Designing a nanobody against the hydroxylase Sde_2812

The target is the Fe2OG dioxygenase domain of Sde_2812, a PKHD-type hydroxylase from Saccharophagus degradans.

Target sequence: KIFPPLFNCYQGGRSFGVHVDNAIRQVPGTPVKVRTDISMTLFLSEPDEYEGGELVIEDTYGSQSVKLAAGDMVLYPATSLHSVTPVTKGRRLASFFWLQS

Starting nanobody (VHH): EVQLVESGGGLVQAGDSLRLSCTASGRLSSIFNMAWFRQAPGKEREFVSVIRIGVGSTDYADSVRGRFSISADSAKNTVYLQMNSLKPEDTAVYYCAVINPILFSRRYRPSDFDHWGQGTQVTVSS

Modelled complex:
């Protein structure tokens, strides 16, 4: 089960602070709610198209910084803290989705 | 912290099979990649295979696809690499590696992985 994807574009020093994703989300336009167990990020910009913009994932196992090629994807537990570092040059385009496992 | 212990390497002849093991201990996410890389003399470390624990999918470098098989025993935190139809060009030190988020990537680089074992030598004679 996959929650419909969201898209964002970061530029001009924009960032996203440390947070965890919502545990239950409502499917837009319906009364249906989905438990979000896994967070997914699909990278849509190439790493050399922007500076910064690393996805930092933190949990009890430690911390990992992720910046993948366009078309690549990372999955991590929805309960993990995560952030996106400031995009200081260029544009970072990505899609986010959530999966009930 | 995560510790990785490889075993199962050795000297074999071309055409033989060998099974490598990697046991992980320490703090691990409920989902993570376990991967095998190898480094031949004078070469850079290269991706061999990955298994995505928690999801169950696998992937292989083209040079080993169809000959190598990766599997896991989740109860023992152990990953196996079954290597069949070995060739002299498979000679290398084989390293086990872990990264706690799962990556689906067209190219796995050594820099993507946090934790590494010490390696186990596989030598395939002609």
């Amino acid at each position: 089960k996959i929650f419909p994807p969201l898209f964002n574009c970061y530029q001009g020093g924009r960032s996203f602070g440390v947070h965890v994703d919502n545990a239950i989300r409502q499917v837009p336009g319906t009364p249906v709610k989905v438990r979000t167990d896994i967070s997914m990020t699909l990278f849509l910009s190439e790493p050399d198209e922007y500076e910064g913009g690393e996805l930092v994932i933190e949990d009890t196992y430690g911390s990992q910084s992720v910046k993948l090629a366009a078309g690549d994807m990372v999955l991590y537990p929805a309960t993990s803290l995560h952030s996106v570092t400031p995009v200081t040059k260029g544009r970072r385009l990505a899609s986010f989705f959530w999966l009930q496992s | 912290e995560v510790q990785l212990v490889e075993s199962g390497g050795g000297l074999v002849q071309a055409g033989d099979s060998l099974r490598l093991s990697c046991t992980a201990s320490g703090r691990l996410s409920s989902i993570f990649n376990m991967a095998w890389f190898r480094q031949a003399p004078g070469k850079e470390r290269e991706f061999v295979s990955v298994i995505r624990i928690g999801v169950g999918s696998t992937d292989y470098a083209d040079s080993v696809r169809g000959r190598f098989s990766i599997s896991a025993d989740s109860a023992k935190n152990t990953v196996y690499l079954q290597m069949n139809s070995l060739k002299p060009e498979d000679t290398a030190v084989y390293y086990c590696a872990v990264i706690n988020p799962i990556l689906f990537s067209r190219r796995y680089r050594p820099s993507d992985f946090d934790h590494w074992g010490q390696g186990t030598q596989v030598t395939v004679s002609s």

The site comprises the target's strand residues I57, Q64, V66 and D72 through P77, along with loop residues T60, Y61, L68 and A70. Numbering is sequential along each chain and follows no antibody scheme. All structures and binding changes here are computed, and none is measured. Each candidate is made from the best design so far, the incumbent, and compared with it.

1. What does S to F at position 29, in the binder's CDR1, do? It is predicted to be harmful. S29 rests against the target's Y61, whereas the candidate cannot be placed reliably on the target. A phenyl ring may be too large for the space beside that tyrosine.

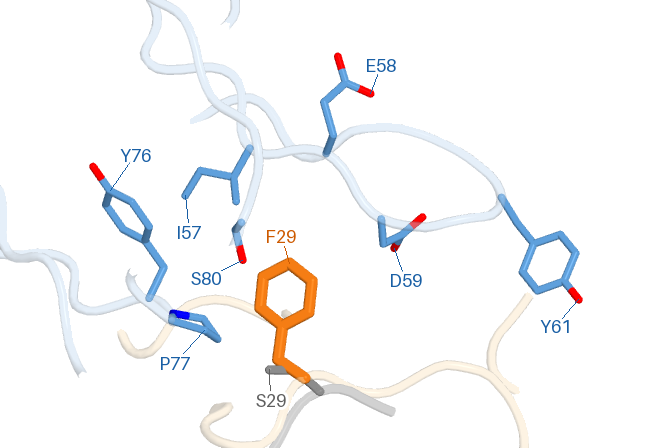
S to F at position 29 near target Y61 and P77, with the old side chain gray, the new one orange and target residues blue. Throughout, dashed lines are the polar contacts of just the one model drawn; the text counts only contacts that most of the models share.

2. How about I to N at position 31 in CDR1, together with I to F at position 102 in CDR3? Computed binding goes down. I31 lies against the target's I38, L75, Y76 and P77, and I102 forms a backbone hydrogen bond with target L75. The candidate has no dependable docking. Added polarity at 31 or bulk at 102 could be responsible.

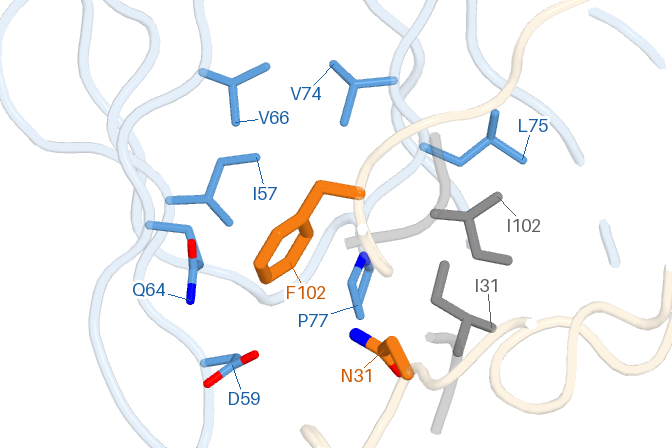
I to N at position 31 and I to F at position 102, with target I57, V74, L75 and P77.

3. What follows from F to R at position 104 in CDR3? The candidate comes out behind in the prediction, with an uncertain placement. F104 pairs its backbone with the target's M73 and lies against M73 and L75. Those nonpolar neighbors probably offer little to a charged side chain.

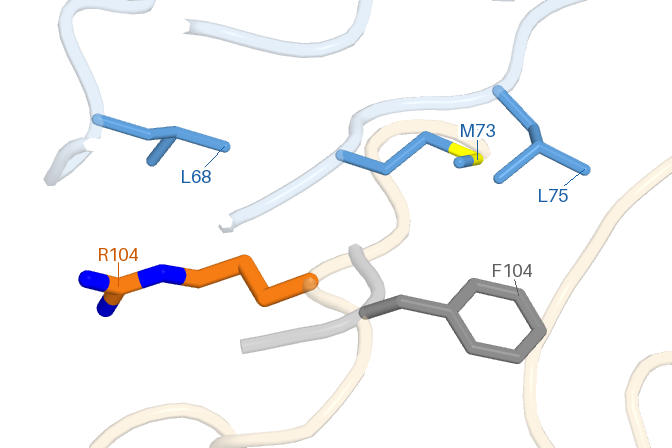
F to R at position 104, with target L68, M73 and L75.

4. And I to D at position 31? This is predicted to be deleterious, and no convincing complex emerges. Covering the target's largely hydrophobic patch around L75 and P77 with a carboxylate would likely mean shedding water without gaining a charged partner.

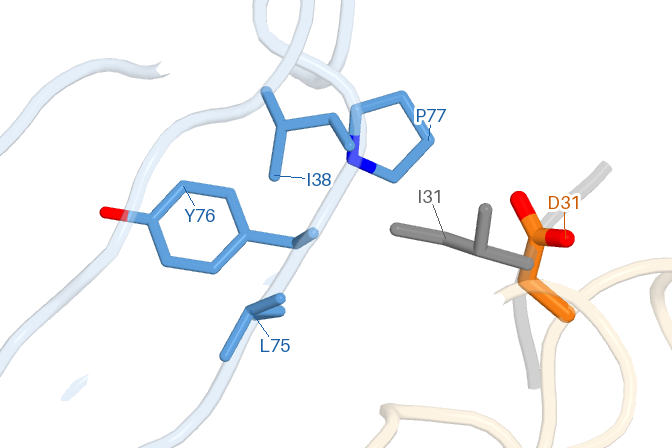
I to D at position 31, with target I38, L75, Y76 and P77.

5. Where does D to Q at position 114 in CDR3 lead? It is predicted to be neutral. D114 only grazes the target's S63 and Q64, while the longer glutamine reaches Q64 and hydrogen-bonds to it. That bond may simply replace one to water. The incumbent stays.

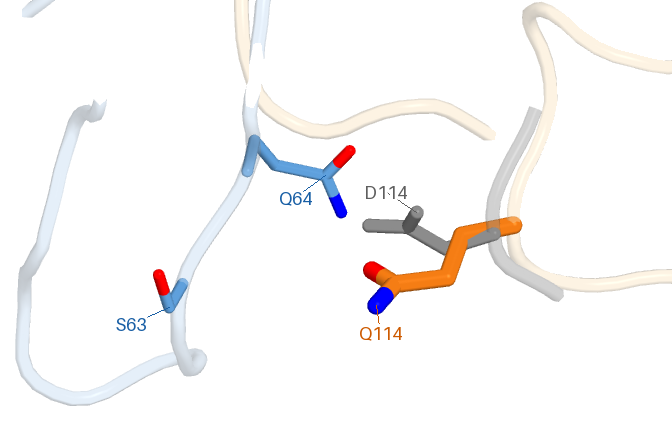
D to Q at position 114, with target S63 and Q64.

6. What happens with P to H at position 101 in CDR3? The substitution is expected to reduce affinity. P101 nestles against the target's I57, Q64 and V74, but the histidine version finds no trustworthy fit. A broad, polar ring seems poorly suited to this mostly aliphatic spot.

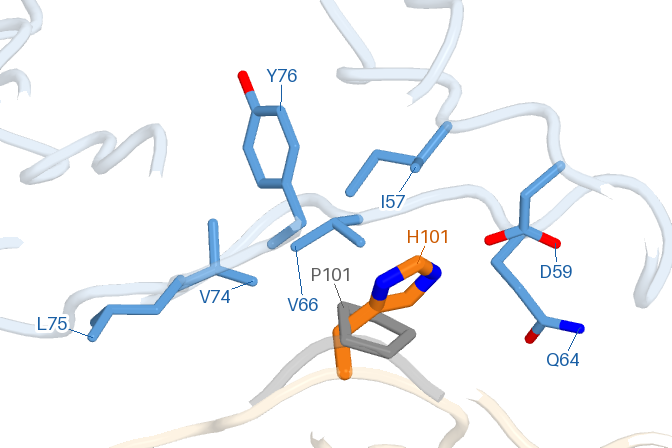
P to H at position 101, with target I57, Q64 and V74.

7. What about R to S at position 27 in CDR1? It is predicted to be harmless, though no better than the incumbent, which stays. R27 brushes the target's T60 and Y61, and serine settles against Y61. The long, charged side chain appears dispensable.

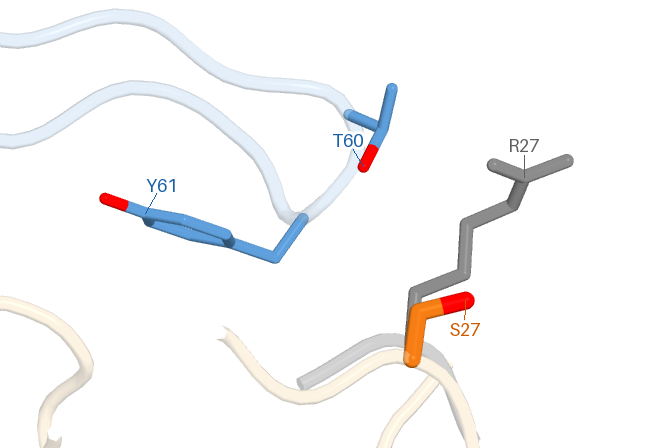
R to S at position 27, with target T60 and Y61.

8. How does I to T at position 31 fare? Computed binding falls, and the complex is no longer well defined. Threonine keeps isoleucine's branching but is shorter and carries a hydroxyl. Branching alone, it seems, does not satisfy the target's surface at I38 and L75 through P77.

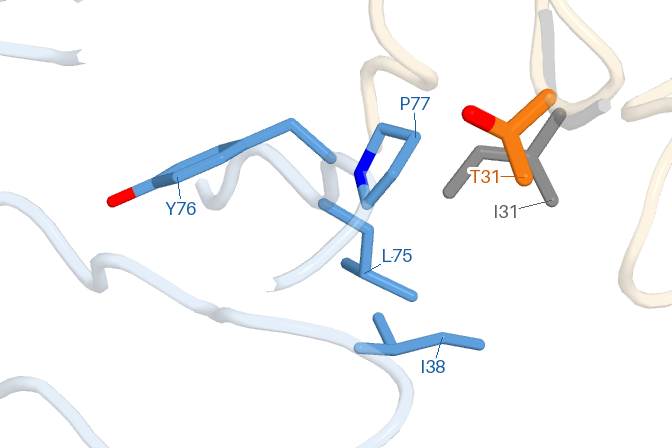
I to T at position 31, with target I38, L75, Y76 and P77.

9. What comes of L to V at position 28 in CDR1, with L to S at position 103 in CDR3? The pair is predicted to be harmful, leaving the binder's placement unresolved. L28 only skims the target's Y61, whereas L103 covers target L68 and V74. Losing that hydrophobic cover is the likelier cause, though neither substitution is tested alone.

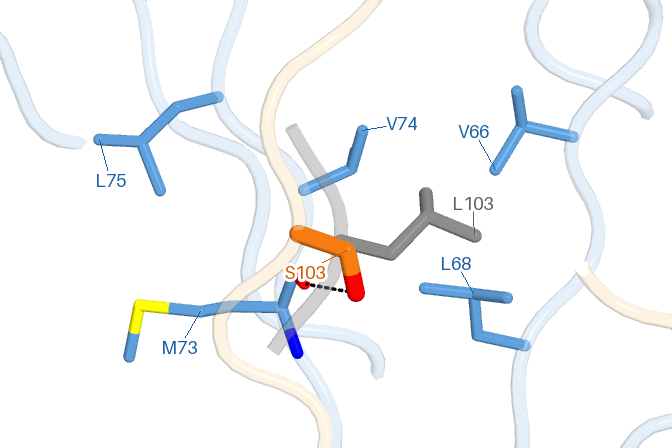
L to S at position 103, with target V66, L68 and V74.

10. What is the effect of R to N at position 109 in CDR3? The candidate comes out ahead in the prediction and becomes the incumbent. R109 sits at the edge of contact with the target's K67, and asparagine makes no lasting target contact. No new interaction explains the gain, but removing a positive charge near lysine may ease repulsion.

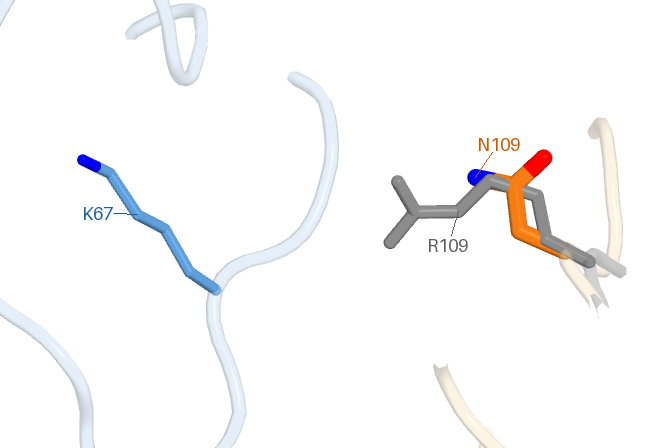
R to N at position 109, with target K67.

11. What does I to Y at position 31 bring? It is predicted to be strongly deleterious, with no credible docking. Tyrosine probably overfills the space that isoleucine occupies against the target's L75, Y76 and P77. Together with the smaller, polar replacements, this suggests that both size and hydrophobicity matter here.

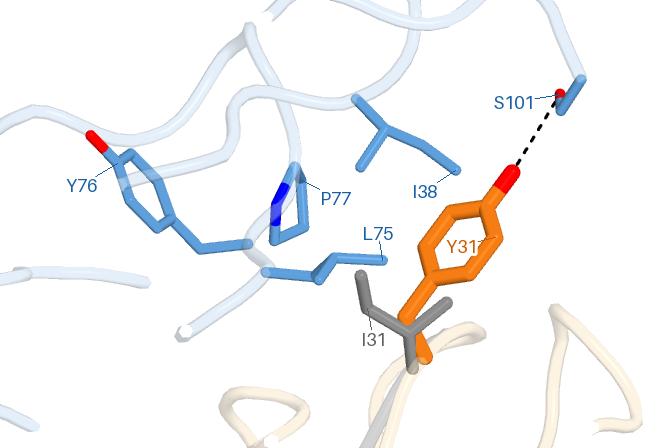
I to Y at position 31, with target I38, L75, Y76 and P77.

12. How does P to V at position 101 turn out? Computed binding goes up sharply, making this the new incumbent. Valine keeps proline's contacts with the target's Q64 and V74 but gives up I57, and the binder's D114 loses its contact with Q64. The contacts therefore do not explain the gain. Valine is compact and nonpolar, unlike histidine, and favors an extended backbone, unlike proline, so it may help CDR3 lie along the target's strand.

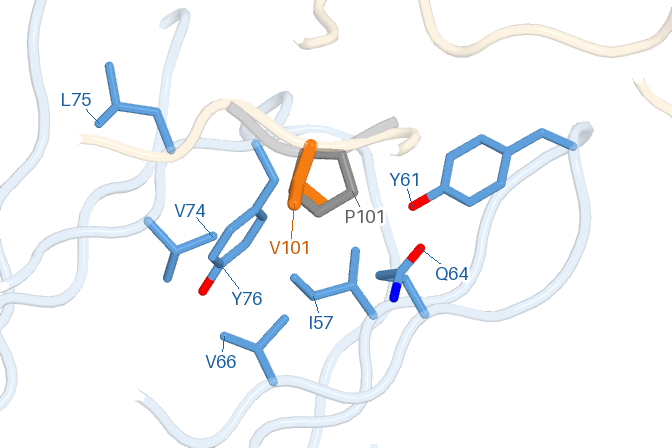
P to V at position 101, with target I57, Q64 and V74.

13. What of I to V at position 102 and D to H at position 112, both in CDR3? Together they are expected to enhance affinity, and both carry forward in a new incumbent. V102 retains isoleucine's backbone bond and side-chain contact with the target's L75. H112 lightly meets target L68, where aspartate had no stable contact. These small differences do not reveal which substitution helps.

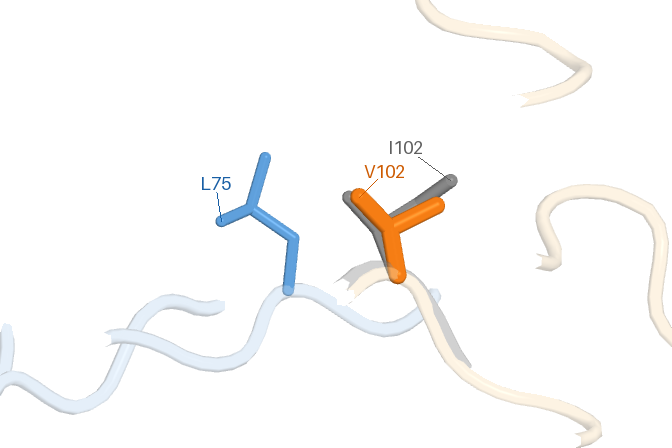
I to V at position 102, with target L75.

14. What changes with L to W at position 103? Computed binding holds about level, so leucine stays. Tryptophan still covers the target's L68 and V74, and also meets and hydrogen-bonds to D72. The binder's N100 gains a backbone bond to target Q64 and H112 closes on L68, but V101 leaves Q64 and R106 loses its backbone bond to D72. The gains and losses plausibly cancel.

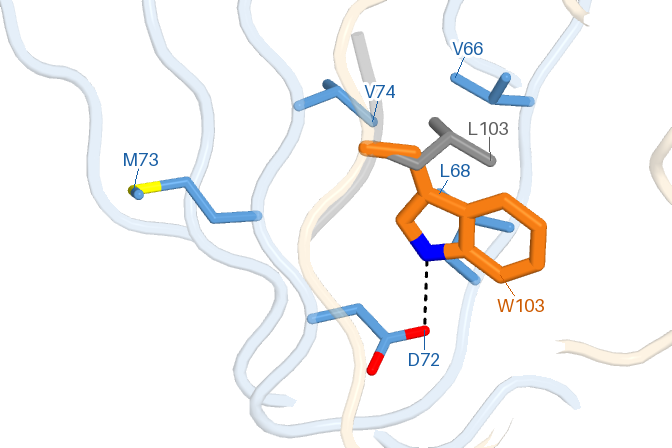
L to W at position 103, with target L68, D72 and V74.

15. And F to Y at position 104? This is predicted to be neutral, and the incumbent stands. Tyrosine preserves the backbone bond to the target's M73 and the contacts with M73 and L75. The ring presumably does the same work, with the hydroxyl adding little.

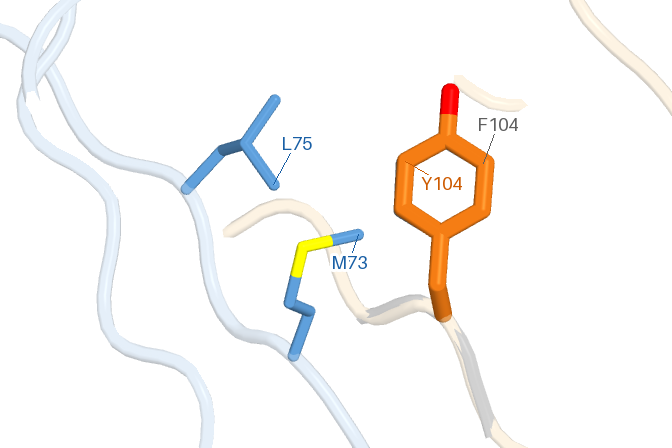
F to Y at position 104, with target M73 and L75.

16. What results from V to L at position 101 with F to I at position 104? The candidate comes out behind in the prediction. Leucine adds the target's I57 to valine's contacts with Q64 and V74, isoleucine keeps phenylalanine's interactions with M73 and L75, and the binder's S105 gains contact with target D72. The contacts do not account for the loss. Either valine's compact shape or the aromatic ring may be missed.

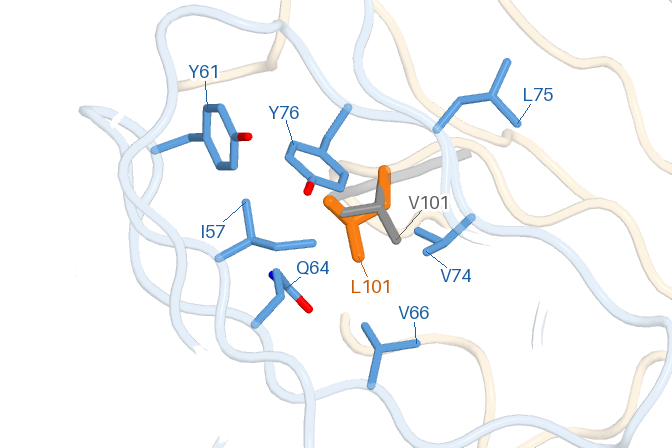
V to L at position 101, with target I57, Q64 and V74.

17. What happens with F to P at position 104 and R to G at position 106 in CDR3? The pair is expected to reduce affinity greatly, and no reliable complex forms in the model. F104 pairs with the backbone of target M73, and proline lacks the amide hydrogen such pairing can require. R106 hydrogen-bonds to the backbone of target A70 and, through its own backbone, to D72; glycine removes the side chain and may loosen the loop. Either could be damaging.

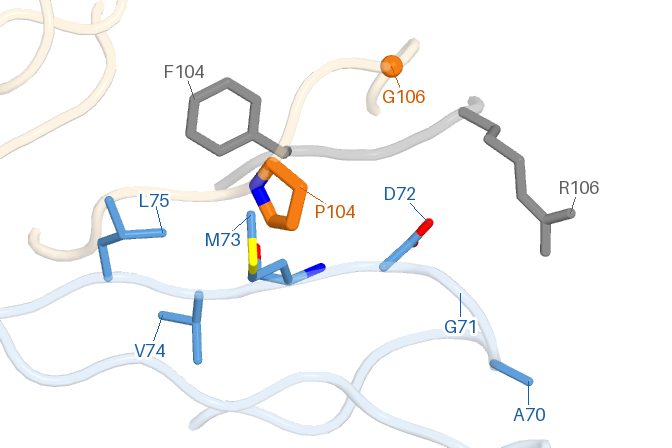
F to P at position 104 and R to G at position 106, laid onto the earlier design's pose, with target A70, D72, M73 and L75.

The best design is candidate 13, which carries P to V at position 101, I to V at position 102, R to N at position 109 and D to H at position 112. It comes out far ahead of the start in the prediction, with a confidently modelled interface.

Its sequence: EVQLVESGGGLVQAGDSLRLSCTASGRLSSIFNMAWFRQAPGKEREFVSVIRIGVGSTDYADSVRGRFSISADSAKNTVYLQMNSLKPEDTAVYYCAVINVVLFSRRYNPSHFDHWGQGTQVTVSS

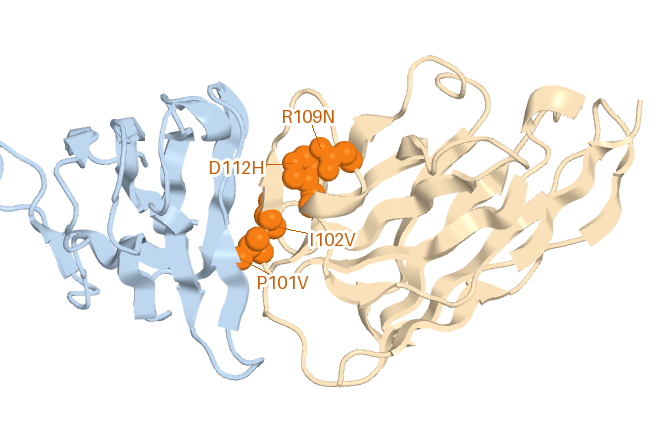
The whole final complex, with the target pale blue, the binder pale orange and side chains that differ from the start as orange spheres.

So what does this target want? The predictions favor a CDR3 that runs alongside its strand, with the backbones of binder positions 102 and 104 bonded to target L75 and M73. They favor valine at 101 against Q64 and V74, a modest aliphatic residue at 102, leucine or tryptophan at 103 over L68 and V74, and phenylalanine or tyrosine at 104. The binder's S105 and R106 supply hydrogen bonds around target D72 and A70, though neither is tested alone. In CDR1, the predictions favor isoleucine at 31 against L75 through P77 and a small residue at 29 beside Y61. Positions 27 and 114 tolerate the changes tried. The choices to avoid are polar or bulky residues at 31, phenylalanine at 29, histidine at 101, arginine at 104 or at 109 near target K67, and probably proline within the paired strand.